The target was a helix-turn-helix transcriptional regulator from Weissella confusa: MGLRELRKARRLTQRQVADRLGIPQNTLSRYESGKRNAVDFAHVYKLSKFYNVAPGEINPKYSDLEGK

The starting binder was an antibody Fv, numbered sequentially along each chain: VH: QVQLQESGPGLVKPSETLSLTCTVSGGSVTSDDYLWGWIRQPPGKGLEWIGSIIGGEFTLYNPSLKSRVTISVDTSKNQFSLKMNSMTAADTAVYYCARIKYVIIEDLGGYPTTSIDYWGQGTLVTVSS VL: QSALTQPPSVSGAPGQRVAISCTGSSAWADSPFIAHWYQQLPRTAPKLLIYGNTKRASGVPDRFSGSQSGTSASLVITGLQPEDEADYFCQSYHLDSNLFVFGTGTKVTVL

Predicted complex (target, then binder):
Amino acid sequence: MGLRELRKARRLTQRQVADRLGIPQNTLSRYESGKRNAVDFAHVYKLSKFYNVAPGEINPKYSDLEGK
Amino acid sequence: QVQLQESGPGLVKPSETLSLTCTVSGGSVTSDDYLWGWIRQPPGKGLEWIGSIIGGEFTLYNPSLKSRVTISVDTSKNQFSLKMNSMTAADTAVYYCARIKYVIIEDLGGYPTTSIDYWGQGTLVTVSS
Amino acid sequence: QSALTQPPSVSGAPGQRVAISCTGSSAWADSPFIAHWYQQLPRTAPKLLIYGNTKRASGVPDRFSGSQSGTSASLVITGLQPEDEADYFCQSYHLDSNLFVFGTGTKVTVL
Repeated sequence: MGLRELRKARRLTQRQVADRLGIPQNTLSRYESGKRNAVDFAHVYKLSKFYNVAPGEINPKYSDLEGK
Repeated sequence: QVQLQESGPGLVKPSETLSLTCTVSGGSVTSDDYLWGWIRQPPGKGLEWIGSIIGGEFTLYNPSLKSRVTISVDTSKNQFSLKMNSMTAADTAVYYCARIKYVIIEDLGGYPTTSIDYWGQGTLVTVSS
Repeated sequence: QSALTQPPSVSGAPGQRVAISCTGSSAWADSPFIAHWYQQLPRTAPKLLIYGNTKRASGVPDRFSGSQSGTSASLVITGLQPEDEADYFCQSYHLDSNLFVFGTGTKVTVL
């Protein structure tokens, strides 16, 4: 499930998520429309915690963040 | 404002584990607004990023060091720590703790990048028998 | 991990202009190259000088400026002063690979 789908499933606007997380809206828009690999590590953390999903669901490159 | 202070032994024997601690004042190590990282500099040489931690939970390591490195947080002391196994003479360096901040480039449509806005004073670690 | 390429040294007399280049590897061909710059005075920790290619950190004099073009960035010091004698490092972050990468470093000598 992509970032846009995660947000829409919770009936939130991009602005609502961006403001809540302190991430600029244009940066969130870039993440939702772009390749999943282009999400900054700090923002993977924030989005993972906010949507309550594993970091690999935000970006597959981070599927093993629990391990070294 | 924010201050970072490294502590730990200055001398480590070959094959042993380095353990360093960074004490943070003026901010929280569990803040999700910053990453907390370790950087090293061999004498007379350049800088190398070791790894970073965010929220006291998620870690990201330099792939060349990943097998030997653990970064962790002690929230009760507002500290983060570095452990590096199997030390060799090549690991002799000044070790810095750092606060890492993401930077947004508005001219590039909100493209994110990352810089270091605060450094500790550094601590020399010598690996010698 | 490929370091960012910098000249090993540059020099200038007081009042002159010096420029330090920082060049990304081929990894940056498809990504924006964004440089941050650190000044390291002798036997001290580095400090942030320029971030986001062009923005001066707090307290940094106007004689320090940064620019970027292609896969390369430049730090310029005008009106060179004796206290500018230091090592200068660029740094970038490659978003797609999560690589936090420093340049090879440049020693600035004031003649």

All structures and outcomes described here were predicted by computation, and none was measured.

The first variant combined heavy p.Phe58Leu and p.Tyr111His, a pair predicted to be harmful for binding to the target. In the starting design, which remained the reference, heavy Phe58 in CDR-H2 lay against target Phe41, Tyr45, Ser48, Pro55 and Leu65, while heavy Tyr111 in CDR-H3 rested on target Arg30. The variant could not be placed reliably on the target. Smaller side chains may have covered these surfaces less well, but the two effects were not separated.

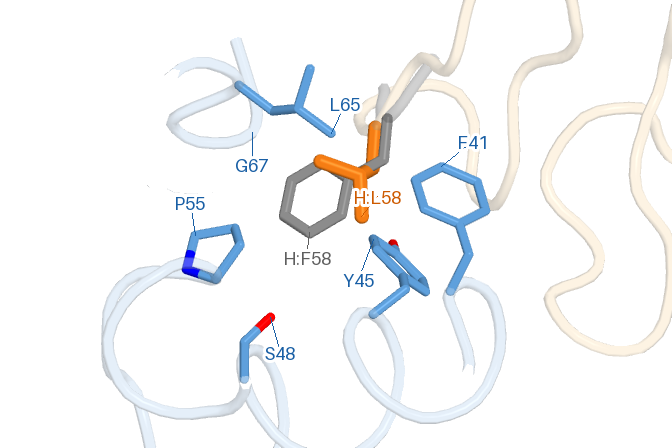
Heavy p.Phe58Leu is shown with the old side chain in gray, the new one in orange, and target residues including Phe41, Tyr45 and Leu65 in blue. Throughout, dashed lines are the polar contacts of just the one model drawn; the text goes by what most predictions agree on, which may be fewer bonds.

Modelled binding after light p.Asp96Ser was worse than that of the reference. This CDR-L3 residue hydrogen-bonded to target Lys61 through its backbone, and serine kept that bond. The differences lay elsewhere: heavy Tyr102 and Glu106 lost their hydrogen bonds to the target's Gly22 backbone and Asn26, respectively, and heavy Asp32 exchanged packing on target Lys46 for a hydrogen bond to target Tyr45. The cost may therefore have been indirect.

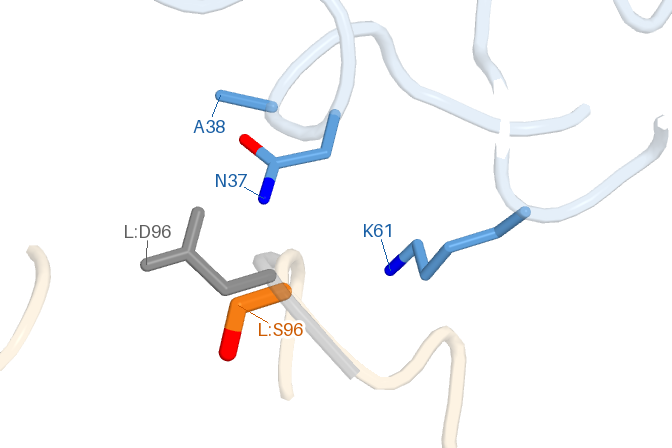
Light p.Asp96Ser is shown with target Asn37, Ala38 and Lys61.

The binder with heavy p.Asp32Ala and p.Gly55Asp was a far weaker predicted hit than the reference. Heavy Asp32 in CDR-H1 had leaned on target Tyr45 and Lys46, and heavy Gly55 in CDR-H2 had grazed the same tyrosine. No dependable bound arrangement emerged. Alanine may have given up useful packing and charge beside the lysine, or aspartate may have crowded a place suited to glycine.

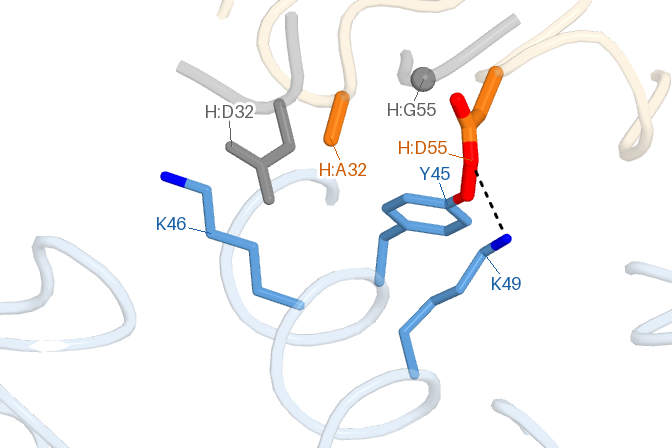
Heavy p.Asp32Ala and p.Gly55Asp appear with target Tyr45, Lys46 and Lys49.

With heavy p.Phe58Val and p.Gly109Tyr, the prediction was that binding would be severely compromised. Valine offered much less surface to the largely hydrophobic patch around target Phe41. Tyrosine put a large ring into CDR-H3 where glycine had only brushed target Asn26, Thr27 and Arg30. Either could have spoiled the fit, but the variant's position was too uncertain to assign new contacts.

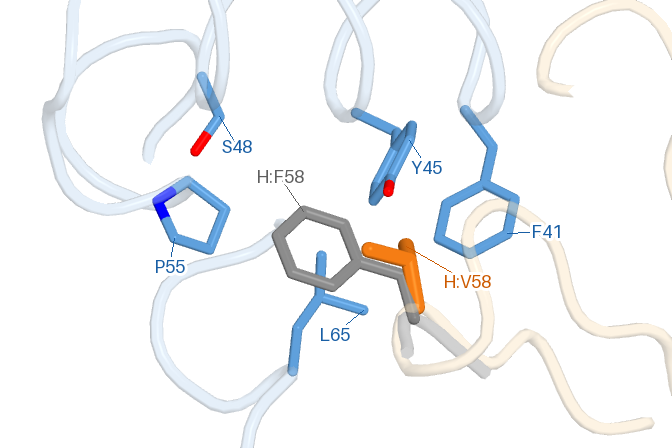
Heavy p.Phe58Val is laid onto the earlier design's pose, among target Phe41, Tyr45, Ser48, Pro55 and Leu65.

There was reason to expect that heavy p.Tyr111Phe made binding weaker. The ring still lay against target Arg30 without its hydroxyl, but the hydrogen bonds from heavy Tyr102 to the target Gly22 backbone and from heavy Glu106 to target Asn26 disappeared. This suggested a shift along CDR-H3, since the local contact did not explain the loss. The starting design was still the reference.

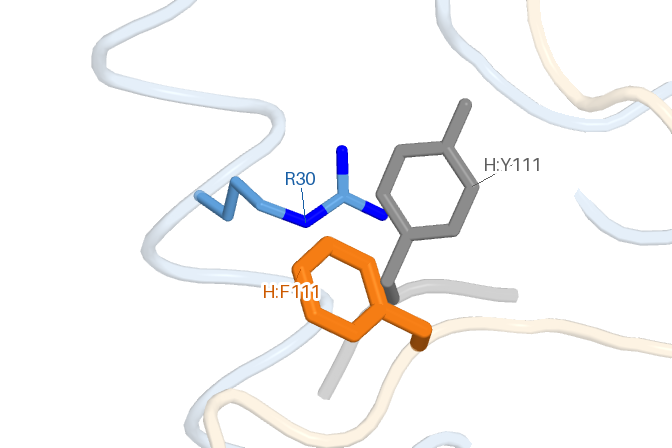
Heavy p.Tyr111Phe is shown beside target Arg30.

For binding to the target, heavy p.Thr114Ser was computed to be beneficial. Threonine in this CDR-H3 position had made only glancing contact with target Asp40, and serine made no lasting contact at all. Removing the methyl group may have eased the loop's conformation, although the contacts gave no explanation. The mutation was carried forward, and this variant became the reference.

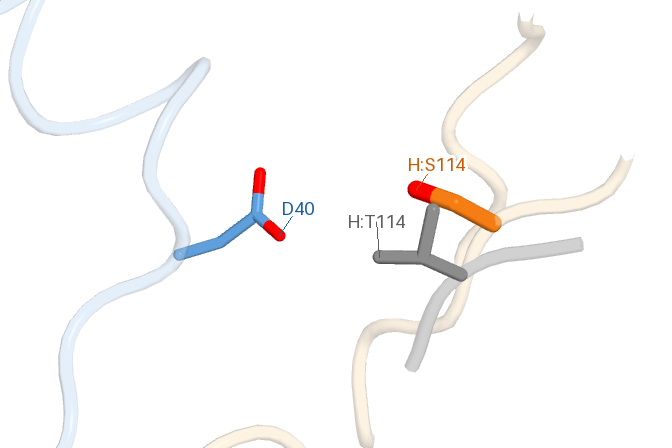
Heavy p.Thr114Ser is shown with target Asp40.

Predicted binding after heavy p.Ile116Phe was worse than that of the new reference. Neither side chain at this CDR-H3 position engaged the target steadily. Elsewhere, heavy Tyr102 gained packing against target Pro24, and light Leu95 against target Arg36, yet these additions did not account for the decline. The larger ring may have disturbed packing within the antibody.

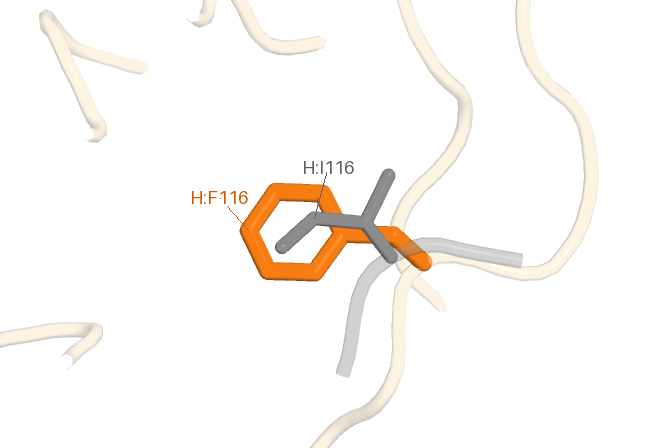
Heavy p.Ile116Phe is shown with no target residue near enough to be drawn.

The binder with heavy p.Tyr102His and p.Tyr111Asp, both in CDR-H3, was modelled as a weaker hit than the reference. Heavy Tyr102 had rested on target His43, whereas histidine packed against target Asp40, Ala42 and His43 and hydrogen-bonded to Asp40. Heavy Tyr111 had no persistent contact in this reference, and aspartate formed a salt bridge with target Arg36. Polar groups shed water when they pair, and the new interactions may not have repaid that cost.

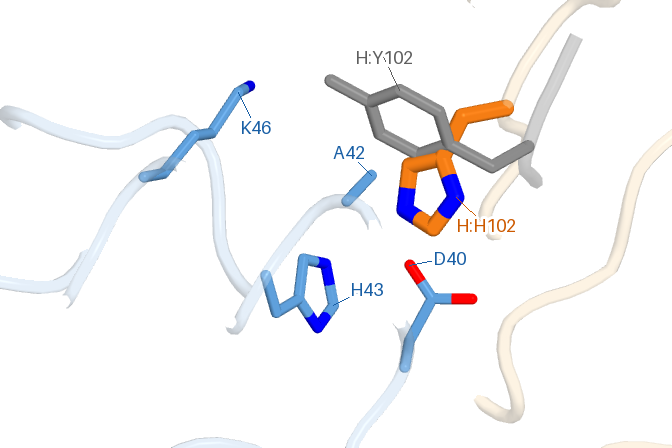
Heavy p.Tyr102His appears with target Asp40, Ala42, His43 and Lys46.

With heavy p.Ile104Ala, the prediction was that binding would be essentially untouched. Isoleucine in CDR-H3 had packed against target Pro24, while alanine only skimmed target Pro24 and Thr27. Heavy Tyr102 picked up packing on that proline and a hydrogen bond to that threonine, which may have compensated for the shorter side chain. The mutation was not carried forward.

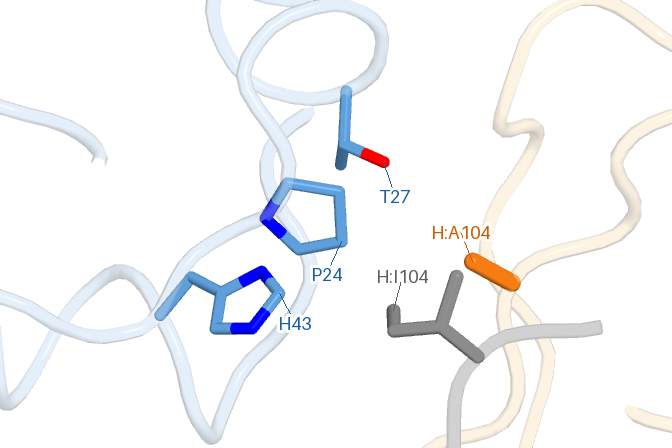
Heavy p.Ile104Ala is shown with target Pro24, Thr27 and His43.

There was reason to expect that heavy p.Tyr111Ala together with light p.Trp28Phe made binding much weaker. Neither original residue had held a steady target contact in the reference. Heavy Ala111 just reached target Arg36, which also gained a hydrogen bond with the heavy Gly109 backbone, and light Phe28 in CDR-L1 remained unengaged. These contacts left the large loss unexplained. One or both of the original aromatic side chains may have supported the binding loops.

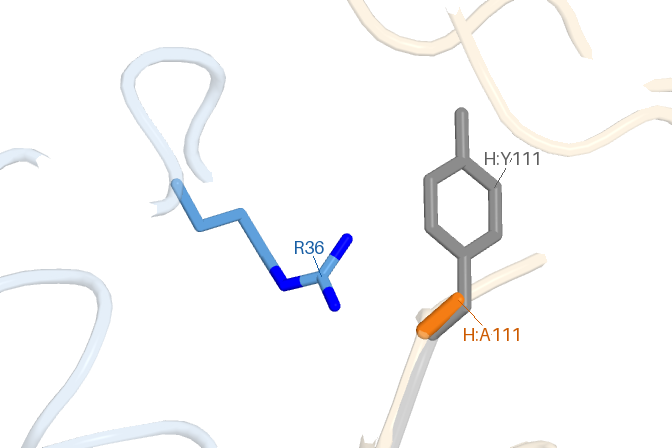
Heavy p.Tyr111Ala is shown beside target Arg36.

For binding to the target, heavy p.Gly110Leu was predicted to be very harmful. The backbone of this CDR-H3 glycine had hydrogen-bonded to target Thr27, and with leucine the antibody found no convincing placement. Glycine permits close approach and backbone angles that other residues resist, so leucine probably crowded the target helix or reshaped the loop. Here the loss could be assigned to a single mutation.

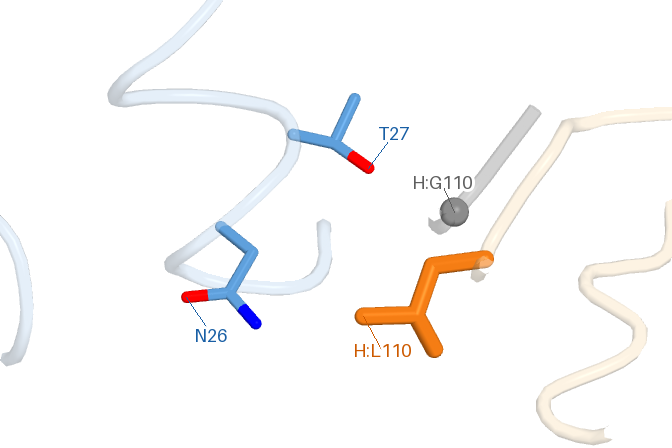
Heavy p.Gly110Leu appears with target Asn26 and Thr27.

Computed binding after heavy p.Phe58Leu and p.Gly109Pro was far worse than that of the reference. Leucine kept the packing against target Phe41, Tyr45, Pro55 and Leu65 but lost that against Ser48. Proline grazed only target Asn26, where glycine had also brushed Thr27 and Arg30. Poorer coverage of the patch and a stiffened CDR-H3 were both plausible causes, and neither mutation was tested alone.

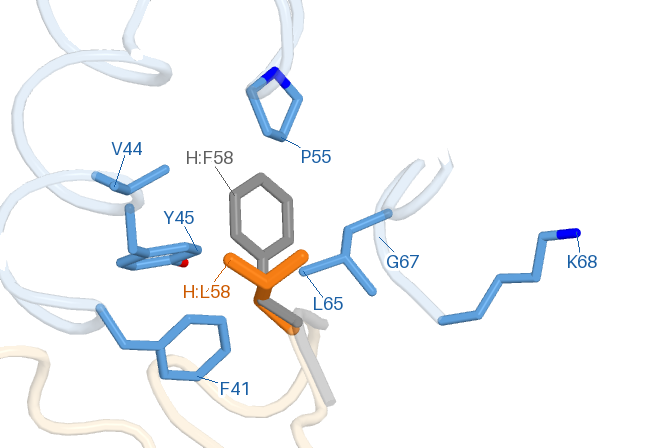
Heavy p.Phe58Leu is shown among target residues including Phe41, Val44, Tyr45, Pro55 and Leu65.

The binder with heavy p.Gly55Tyr and p.Ile104Phe was expected to be a much weaker hit than the reference. Both mutations added aromatic bulk, one where glycine had skirted target Tyr45 and the other where isoleucine had met target Pro24. The resulting complex was too uncertain to interpret. Limited room at heavy position 55 would have fitted the earlier aspartate variant as well, although each came with another mutation.

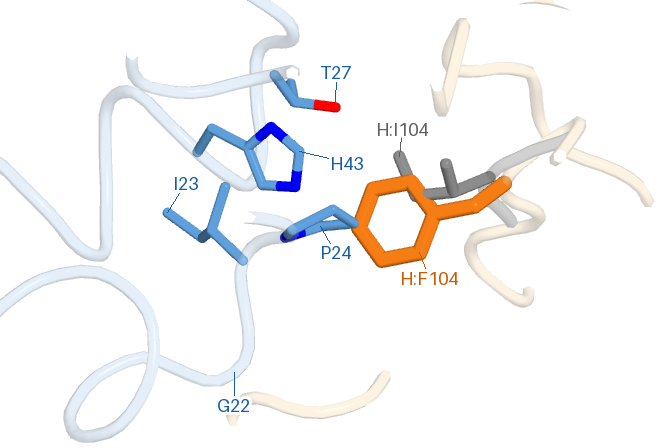
Heavy p.Ile104Phe is laid onto the earlier design's pose, near target Gly22, Ile23, Pro24, Thr27 and His43.

With heavy p.Asp33Gly and p.Thr59Ile, the models indicated that binding would be badly compromised. Heavy Asp33 in CDR-H1, salt-bridged to target Lys46 in the starting design, touched it only lightly in the reference. Heavy Thr59 in CDR-H2 had sat at the fringe of target Phe41, Leu65 and Lys68. No trustworthy pose was obtained, so lost charge, a looser CDR-H1 and the loss of threonine's hydroxyl all remained possible causes.

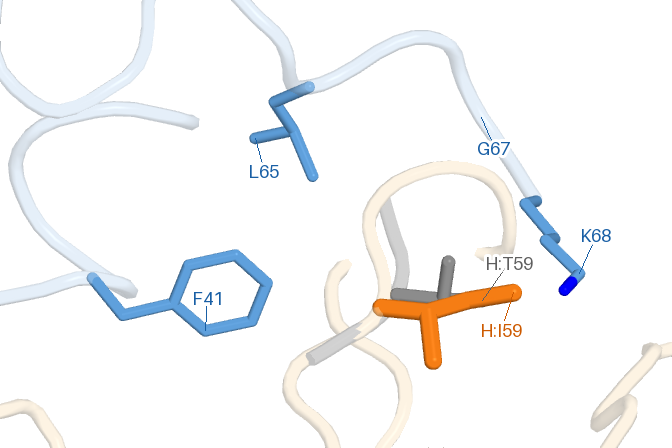
Heavy p.Thr59Ile is laid onto the earlier design's pose, near target Phe41, Leu65, Gly67 and Lys68.

There was reason to expect that heavy p.Tyr102Glu with p.Tyr111Ala made binding weaker. Glutamate kept the packing against target His43 and added a hydrogen bond to it, but brought a negative charge close to target Asp40. Alanine, replacing an unengaged tyrosine, lightly touched target Arg36, which gained hydrogen bonds with the backbones of heavy Leu108 and Gly109. Charge repulsion or the missing ring at heavy position 111 may have outweighed those gains.

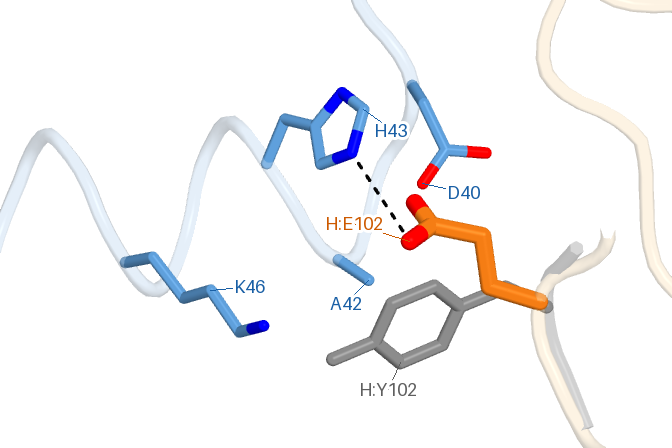
Heavy p.Tyr102Glu appears with target Asp40, Ala42, His43 and Lys46.

For binding to the target, heavy p.Tyr102Ile with light p.Asp96Gly was predicted to be beneficial. Isoleucine packed against target Ala42, where tyrosine had rested on target His43, and light Gly96 preserved the backbone hydrogen bond to target Lys61. A compact aliphatic side chain may have suited the alanine's methyl group, and glycine may have relaxed CDR-L3. Neither mutation could be credited alone, and both were kept.

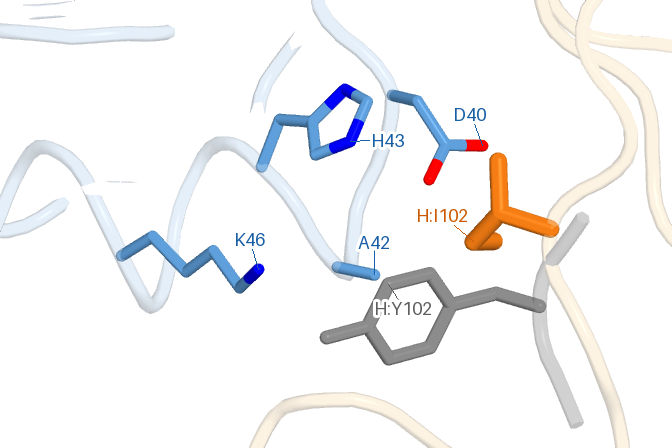
Heavy p.Tyr102Ile appears with target Asp40, Ala42, His43 and Lys46.

The best design overall carried heavy p.Tyr102Ile, heavy p.Thr114Ser and light p.Asp96Gly: VH: QVQLQESGPGLVKPSETLSLTCTVSGGSVTSDDYLWGWIRQPPGKGLEWIGSIIGGEFTLYNPSLKSRVTISVDTSKNQFSLKMNSMTAADTAVYYCARIKIVIIEDLGGYPTSSIDYWGQGTLVTVSS VL: QSALTQPPSVSGAPGQRVAISCTGSSAWADSPFIAHWYQQLPRTAPKLLIYGNTKRASGVPDRFSGSQSGTSASLVITGLQPEDEADYFCQSYHLGSNLFVFGTGTKVTVL

Its predicted binding was far better than that of the starting design, and its interface was modelled with moderate confidence.

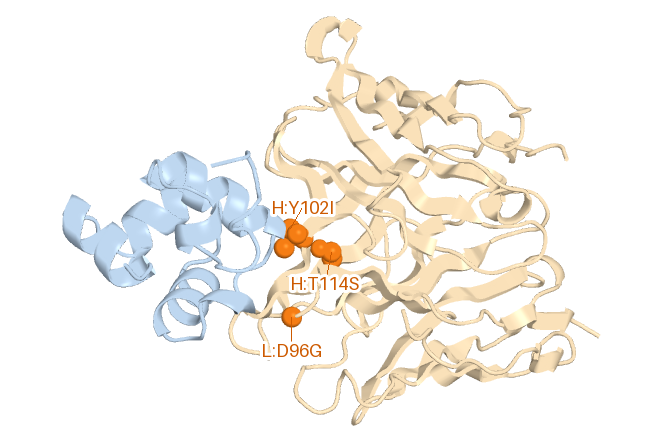
The whole final complex is shown with the target in pale blue, the binder in pale orange, and the side chains that differ from the start as orange spheres.

Taken together, the predictions favored hydrophobic cover over target Phe41, Ala42 and Tyr45, supplied by heavy Leu35, Ile54, Phe58, Leu60 and Ile102. Acidic residues bordered that patch, with heavy Asp32 against target Tyr45 and Lys46, heavy Asp33 paired with Lys46, and heavy Glu57 with target Lys49. In CDR-H3, heavy Glu106 hydrogen-bonded to target Asn26, the heavy Leu108 and Gly110 backbones engaged target Arg30 and Thr27, and heavy Pro112 lay on target Tyr31 and Asp40. Light Leu95, Gly96 and Asn98 added packing near target Ala38 and hydrogen bonds to target Lys61 and Tyr62.

The preferences isolated by single mutations were for heavy Gly110, Tyr111, Ser114 and Ile116, and for aspartate over serine at light position 96, while heavy position 104 tolerated alanine. Heavy Ile102 and light Gly96 were favored as a pair. With less certainty, because the mutations came in pairs, the predictions argued against shrinking heavy Phe58, replacing heavy Gly55 or Gly109, removing the CDR-H1 aspartates, or putting histidine or glutamate at heavy position 102. They favored keeping the hydrophobic patch covered and the loop glycines intact over simply adding polar contacts.